The target was a VRR-NUC domain-containing protein from unclassified Caudoviricetes.

Target sequence: MRAFKVLLYLPLEATIMLERDVVKSIMNMLKKEYPGFWFKTHGGPFQIAGLPDILGCHKGKFIGIEVKLPGKEKNLTQKQKDIINKINLAGGIAFMATSAEYTRRRLHEKFRKTPTIPRRTRRSV

Starting nanobody, numbered sequentially along the chain: QVQLVESGGGLVQAGGSLRLSCAASRRLDNLDAMAWFRQAPGKEREFVAKIELVDGTTTYGDSVKGRFTISRDNAEYLVYLQMDSLKPEDTAVYYCAASYFPFGPLDEDDVVYWGQGTQVTVSS

In silico complex, binder last:
Amino acid sequence: MRAFKVLLYLPLEATIMLERDVVKSIMNMLKKEYPGFWFKTHGGPFQIAGLPDILGCHKGKFIGIEVKLPGKEKNLTQKQKDIINKINLAGGIAFMATSAEYTRRRLHEKFRKTPTIPRRTRRSV
Amino acid sequence: QVQLVESGGGLVQAGGSLRLSCAASRRLDNLDAMAWFRQAPGKEREFVAKIELVDGTTTYGDSVKGRFTISRDNAEYLVYLQMDSLKPEDTAVYYCAASYFPFGPLDEDDVVYWGQGTQVTVSS
């Protein structure tokens, strides 16, 4: 009875990470930390093969983020690579990401020219 | 667009060292990886080394592992290839390359910007 209940919970908690969970985590981070417009794409009848999972705009830049599970980075298709290349060559920002933290680091690098106010200027010894 | 310019090639004795530089014309904003390839006369161009620009992760071709080191200078838009324990087999034109794809040894077809190349000659 108790062992059966523990067994049911352990497999569900320990082993399930879905790509949609990574997409959701990234979307939540983007809405909180990178104000702009963000949109999850669906597959289906749209003609653009390889469209990134997340599209958006932040500080005037078109941004596309293709999401893969950690350890599944080689699952990028050629069509996904082609779209990432097209966005970047057109002056946008596109990349593959496996987590919200990787996405944050990538976007921080891309927007690093925006200065932050140093805490040192407010703290004298 | 990004333009890549290699420098630091030349003639060196076997067992010696050489440092190649690749200067980018502007900050490497959208690029995920910088790499070096080389092409010996009569051979296909081969992957030498890659550095991922977000976290600094490096990857090396088997023939250069342990002898070559790729690094970058964030302040100057520079990527370096330190080549130690050089062998005559390392004689080639070395190309700087840039890509949006950081995974594994870089596929030549995933390169979006190529440098013009710099000659390295290792004499016996």

Every structure and binding outcome described here was computed, and none was measured.

The first mutant, p.Gly104Met in CDR3, was predicted to weaken binding relative to the starting design, which remained the incumbent. Binder Gly104 had made no consistent contact with the target, and the methionine version could not be placed with confidence. The loop may have needed glycine's flexibility or small size, but the contacts offered no explanation.

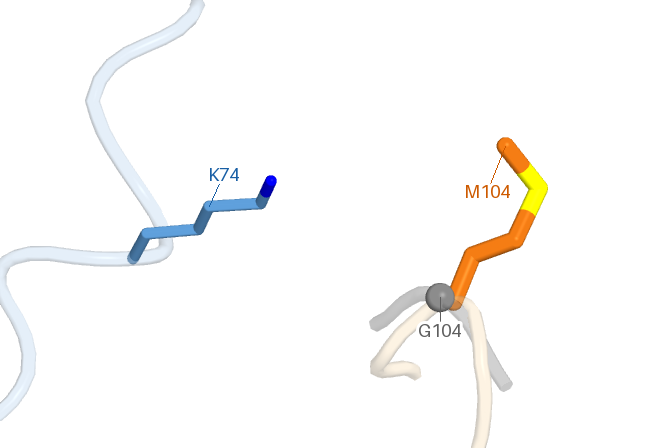
The p.Gly104Met swap near target Lys74, with the old side chain in gray, the new one in orange and the target in blue. These views use one predicted model apiece and draw its polar contacts as dashes; a bond that most other predictions lack is treated as absent in the text.

Combining p.Asp32Tyr in CDR1 with p.Asp110Tyr in CDR3 was expected to hurt, and the mutant was dropped. Binder Asp32 had rested against target Arg106 and formed a salt bridge with it, while binder Asp110 had paired with target Lys81. With both tyrosines present, no reliable pose emerged. Removing two negative charges that faced basic residues was a plausible cause, although the swaps could not be judged separately.

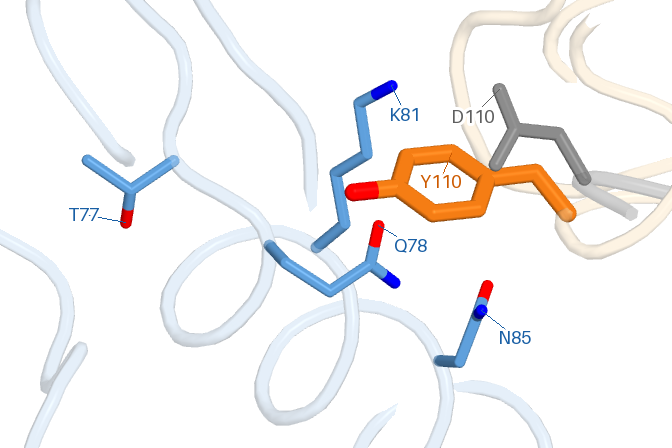
The p.Asp110Tyr swap with target Thr77, Gln78, Lys81 and Asn85.

A mutant carrying p.Asp29Ser and p.Asn30Ile, both in CDR1, was predicted to strengthen binding and became the incumbent. Each original residue had made a backbone hydrogen bond with target Lys110. Ile30 kept its bond, whereas Ser29 only grazed target Glu109 and Lys110. These contacts did not account for the gain, and neither swap could be credited alone.

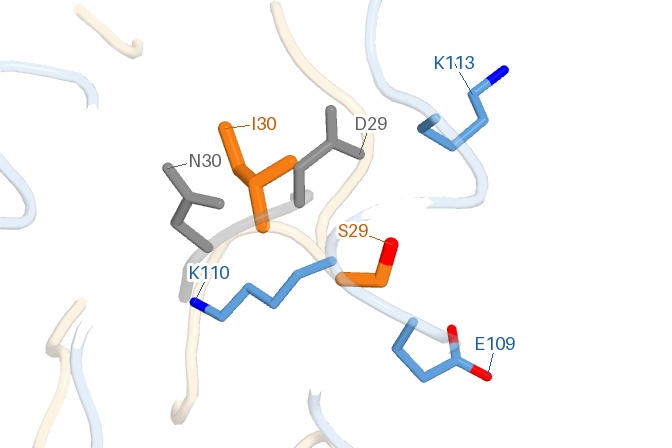
The p.Asp29Ser and p.Asn30Ile swaps with target Glu109, Lys110 and Lys113.

Together, p.Ser29Arg in CDR1 and p.Phe103Lys in CDR3 were predicted to weaken binding greatly, so neither was kept. Binder Ser29 had made little contact, but Phe103 had lain against target Glu73 and Met96. The mutant's placement was uncertain. Loss of the aromatic packing may have been responsible, as may the addition of two positive charges near a site already rich in lysine and arginine.

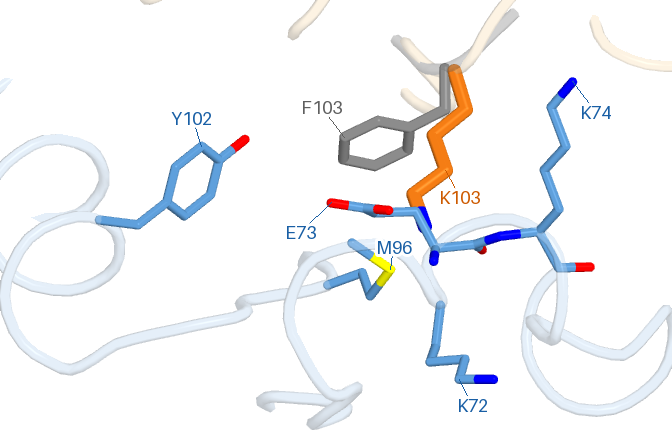
The p.Phe103Lys swap with target Lys72, Glu73, Lys74, Met96 and Tyr102.

The CDR3 swap p.Tyr100Phe left predicted binding essentially unchanged, and the incumbent kept its tyrosine. Either ring packed against target Asn88, which suggested that the hydroxyl group added little to this contact.

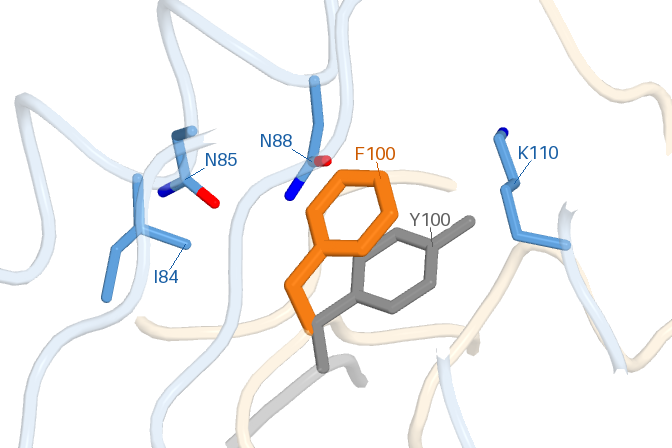
The p.Tyr100Phe swap with target Ile84, Asn85, Asn88 and Lys110.

In CDR1, p.Asp32Gly was expected to hurt severely and was rejected. The incumbent's Asp32 packed against target Arg106 and formed salt bridges with both Arg106 and Lys110. Glycine could supply neither the charge nor the side-chain packing, and the mutant had no dependable pose. This single swap pointed to Asp32 as an anchor on the target's basic helix.

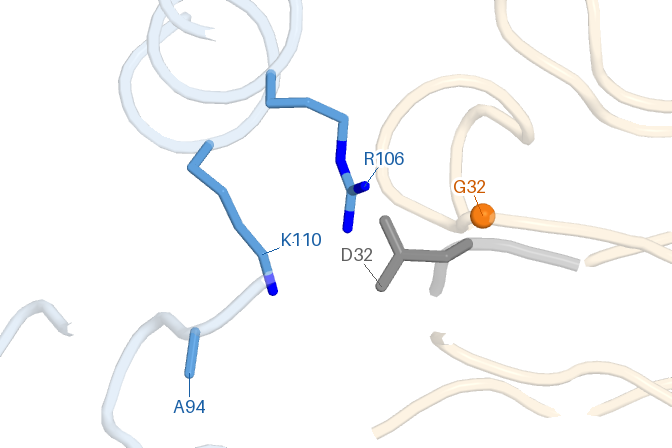
The p.Asp32Gly swap with target Ala94, Arg106 and Lys110.

The CDR2 swap p.Val54Leu was expected to help, and this mutant took over as the incumbent. Valine had touched target Arg105 and Arg106. Leucine retained both contacts and also reached Tyr102 and Glu109 on the same helix. Its extra carbon probably let it cover more of the surface formed by the tyrosine ring and the aliphatic stems of the charged residues.

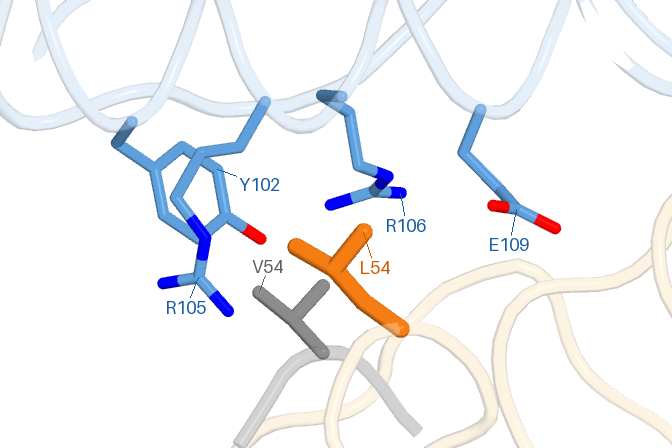
The p.Val54Leu swap with target Tyr102, Arg105, Arg106 and Glu109.

With p.Leu31Phe in CDR1, binding was predicted to weaken, and leucine was retained. Leu31 had only brushed target Lys110, and Phe31 made similarly faint contact with Arg106, but the binder shifted. Its Ser29 gained a backbone hydrogen bond with target Lys110, its Tyr100 gained packing against target Ile84 and a hydrogen bond to Asn85, and its Arg27 moved away from target Arg112. However, binder Asp32 lost its packing against Arg106 and its salt bridge with Lys110. Disturbing that anchor seemingly outweighed the new contacts.

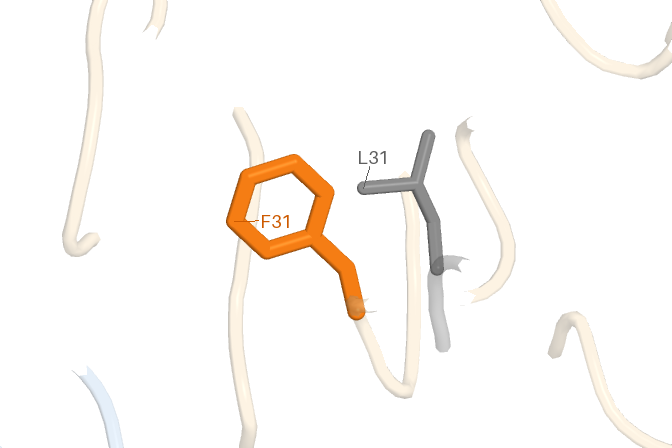
The p.Leu31Phe swap, with no target residue near enough to be drawn.

Retested in the Leu54 incumbent, p.Tyr100Phe was expected neither to help nor to hurt appreciably and was not adopted. Phenylalanine kept the contact with target Asn88 and added one with Leu89, while a salt bridge between binder Asp55 and target Arg105 disappeared. These changes may have cancelled out, or each may have mattered little.

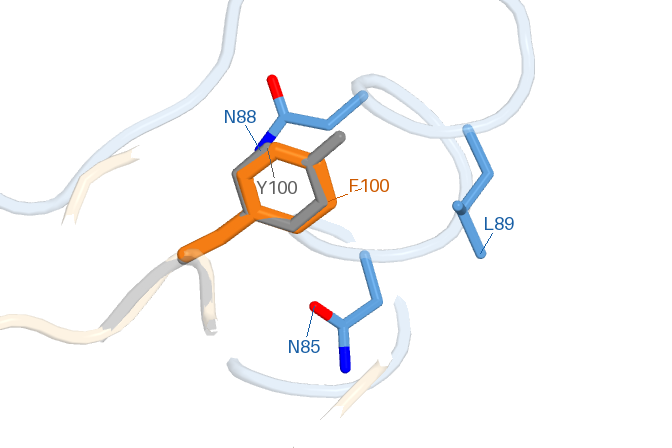
The p.Tyr100Phe swap with target Asn85, Asn88 and Leu89.

In the same background, p.Asp32Gly was again predicted to weaken binding sharply, and the aspartate stayed. The swap removed the side chain that had lain against target Arg106 and paired with Arg106 and Lys110, and the complex could no longer be modelled with confidence. The broader packing of binder Leu54 was apparently no substitute.

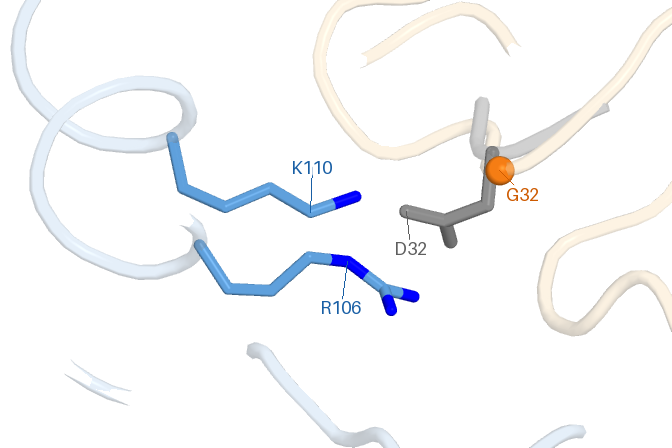
The p.Asp32Gly swap with target Arg106 and Lys110.

The CDR1 mutant p.Arg27Tyr was expected to hurt binding and did not displace the incumbent. Binder Arg27 had sat close to target Arg112, a pairing of like charges that would ordinarily be unfavorable. Tyrosine removed that pairing, but it found no lasting contact, and the pose moved. Arginine may therefore have helped to position the loop despite the nearby charge.

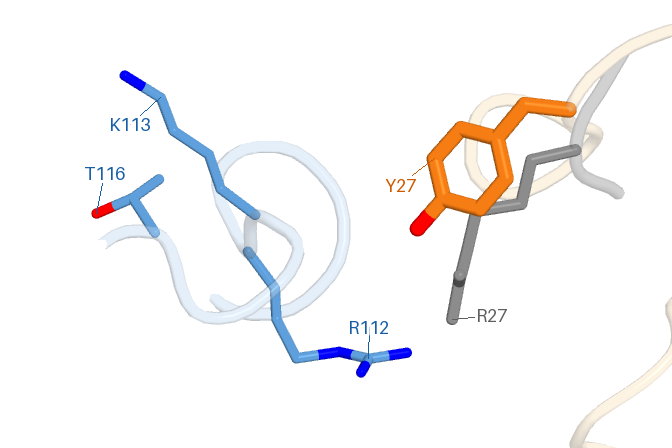
The p.Arg27Tyr swap with target Arg112, Lys113 and Thr116.

In CDR2, p.Leu54Phe was predicted to weaken binding and was discarded. Phenylalanine touched the same target residues as leucine: Tyr102, Arg105, Arg106 and Glu109. Elsewhere, binder Asp32 stopped packing against target Arg106, and binder Asp55 lost its salt bridge with Arg105. The larger, more rigid ring seemed to fit only at its neighbors' expense.

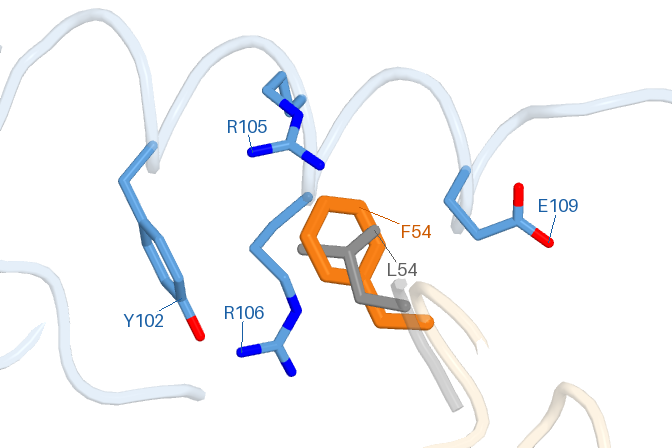
The p.Leu54Phe swap with target Tyr102, Arg105, Arg106 and Glu109.

The CDR1 swap p.Arg27Leu was expected to hurt badly, leaving the incumbent unchanged. Like tyrosine, leucine removed the positive charge near target Arg112 and made no stable contact. Binder Glu76, in the framework, also left the vicinity of target Glu109, and binder Asp110 ceased to pack against target Lys81. The contacts did not explain so large a penalty, but relieving an apparent repulsion had again brought no net benefit.

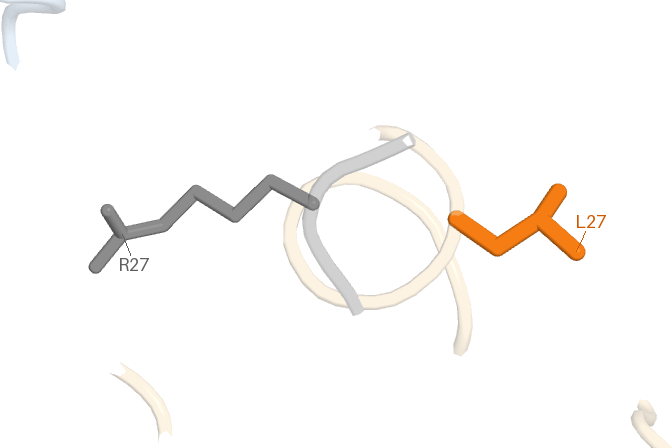
The p.Arg27Leu swap, with no target residue within drawing distance.

Shortening an acidic CDR2 side chain through p.Glu52Asp was predicted to strengthen binding, and the mutant became the incumbent. Glu52 had made no persistent target contact, whereas Asp52 formed a salt bridge with target Arg106. The shorter side chain presumably held its carboxylate in a better position. The gain came despite the loss of the bridge between binder Asp55 and target Arg105, suggesting that Arg106 was the more valuable partner.

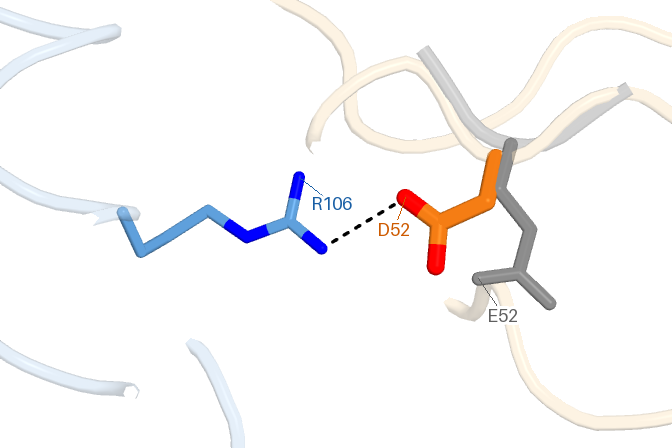
The p.Glu52Asp swap with target Arg106.

For p.Leu54Trp in CDR2, binding was predicted to weaken greatly, and leucine was kept. Tryptophan still touched target Arg106 and Glu109 and reached Lys110, but it gave up Tyr102 and Arg105. Target Arg106 also lost its packing with binder Asp32 and its salt bridge with binder Asp52. As with phenylalanine, excess bulk appeared to disrupt the arrangement around this arginine.

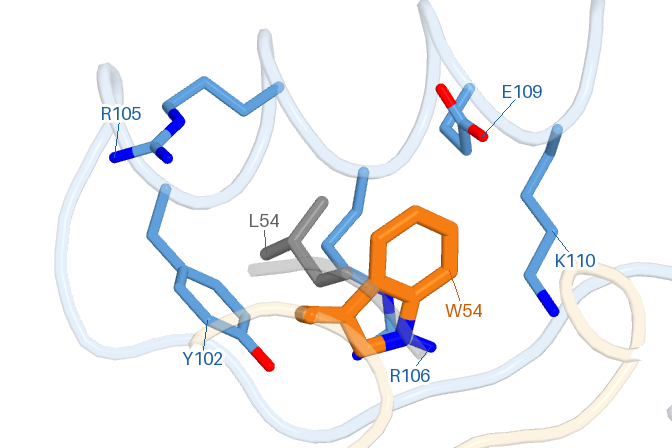
The p.Leu54Trp swap with target Tyr102, Arg105, Arg106, Glu109 and Lys110.

The CDR3 swaps p.Tyr100His and p.Tyr113Met were jointly expected to hurt a great deal and were not carried forward. His100 preserved the packing against target Asn88 and added a hydrogen bond to it. Met113 made no regular contact where tyrosine had rested on target Leu89, and binder Asp110 lost its packing against target Lys81. Reduced packing may have outweighed the hydrogen bond, although the loss could not be assigned to either swap.

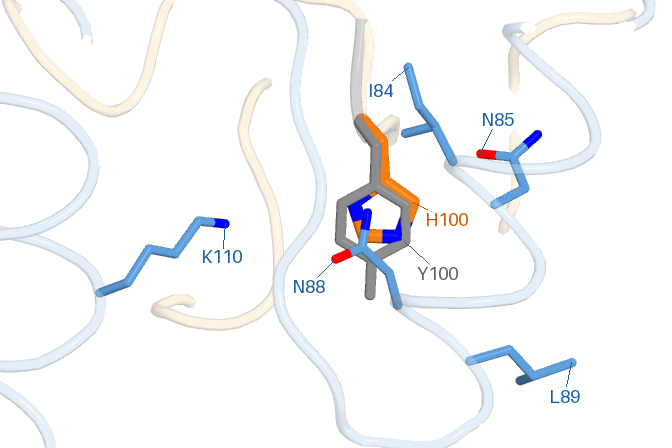
The p.Tyr100His swap with target Ile84, Asn85, Asn88, Leu89 and Lys110.

The best design overall carried p.Asp29Ser, p.Asn30Ile, p.Glu52Asp and p.Val54Leu. Its interface was modelled with confidence, and it was predicted to bind far better than the starting nanobody.

Final sequence: QVQLVESGGGLVQAGGSLRLSCAASRRLSILDAMAWFRQAPGKEREFVAKIDLLDGTTTYGDSVKGRFTISRDNAEYLVYLQMDSLKPEDTAVYYCAASYFPFGPLDEDDVVYWGQGTQVTVSS

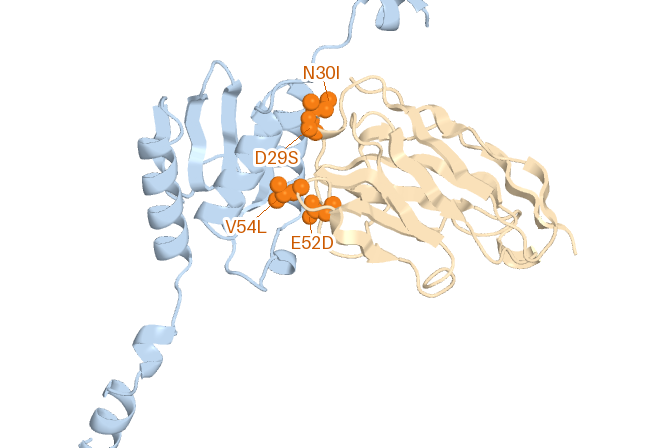
The whole final complex, with the target in pale blue, the binder in pale orange and the side chains that differ from the start as orange spheres.

Against this target, the predictions favored acidic side chains placed closely around the basic helix: binder Asp32 paired with target Arg106 and Lys110, and binder Asp52 also engaged Arg106. Beside them, position 54 was best served by a medium-sized aliphatic residue, with leucine preferred to valine, phenylalanine and tryptophan. In CDR1, Ser29 and Ile30 were favored as a pair, with Ile30 maintaining a backbone hydrogen bond to target Lys110.

The rest of the modelled interface relied largely on CDR3 aromatics. Phe101, which was never varied, covered target Leu76, Lys81, Ile84 and Asn85. Binder Phe103 met target Glu73, Met96 and Tyr102, and binder Tyr113 met target Leu89. Either tyrosine or phenylalanine at position 100 suited target Asn88, while binder Asp110 supplied a counter-charge for target Lys81.

The predictions disfavored removing binder Asp32, placing aromatic bulk at position 31 or 54, and replacing Gly104 with methionine or Arg27 with tyrosine or leucine. Double mutants that removed Phe103, Asp110 or Tyr113 also fared poorly, though those positions were never tested alone. New contacts were not expected to pay off when they loosened Asp32's hold on target Arg106 or Lys110.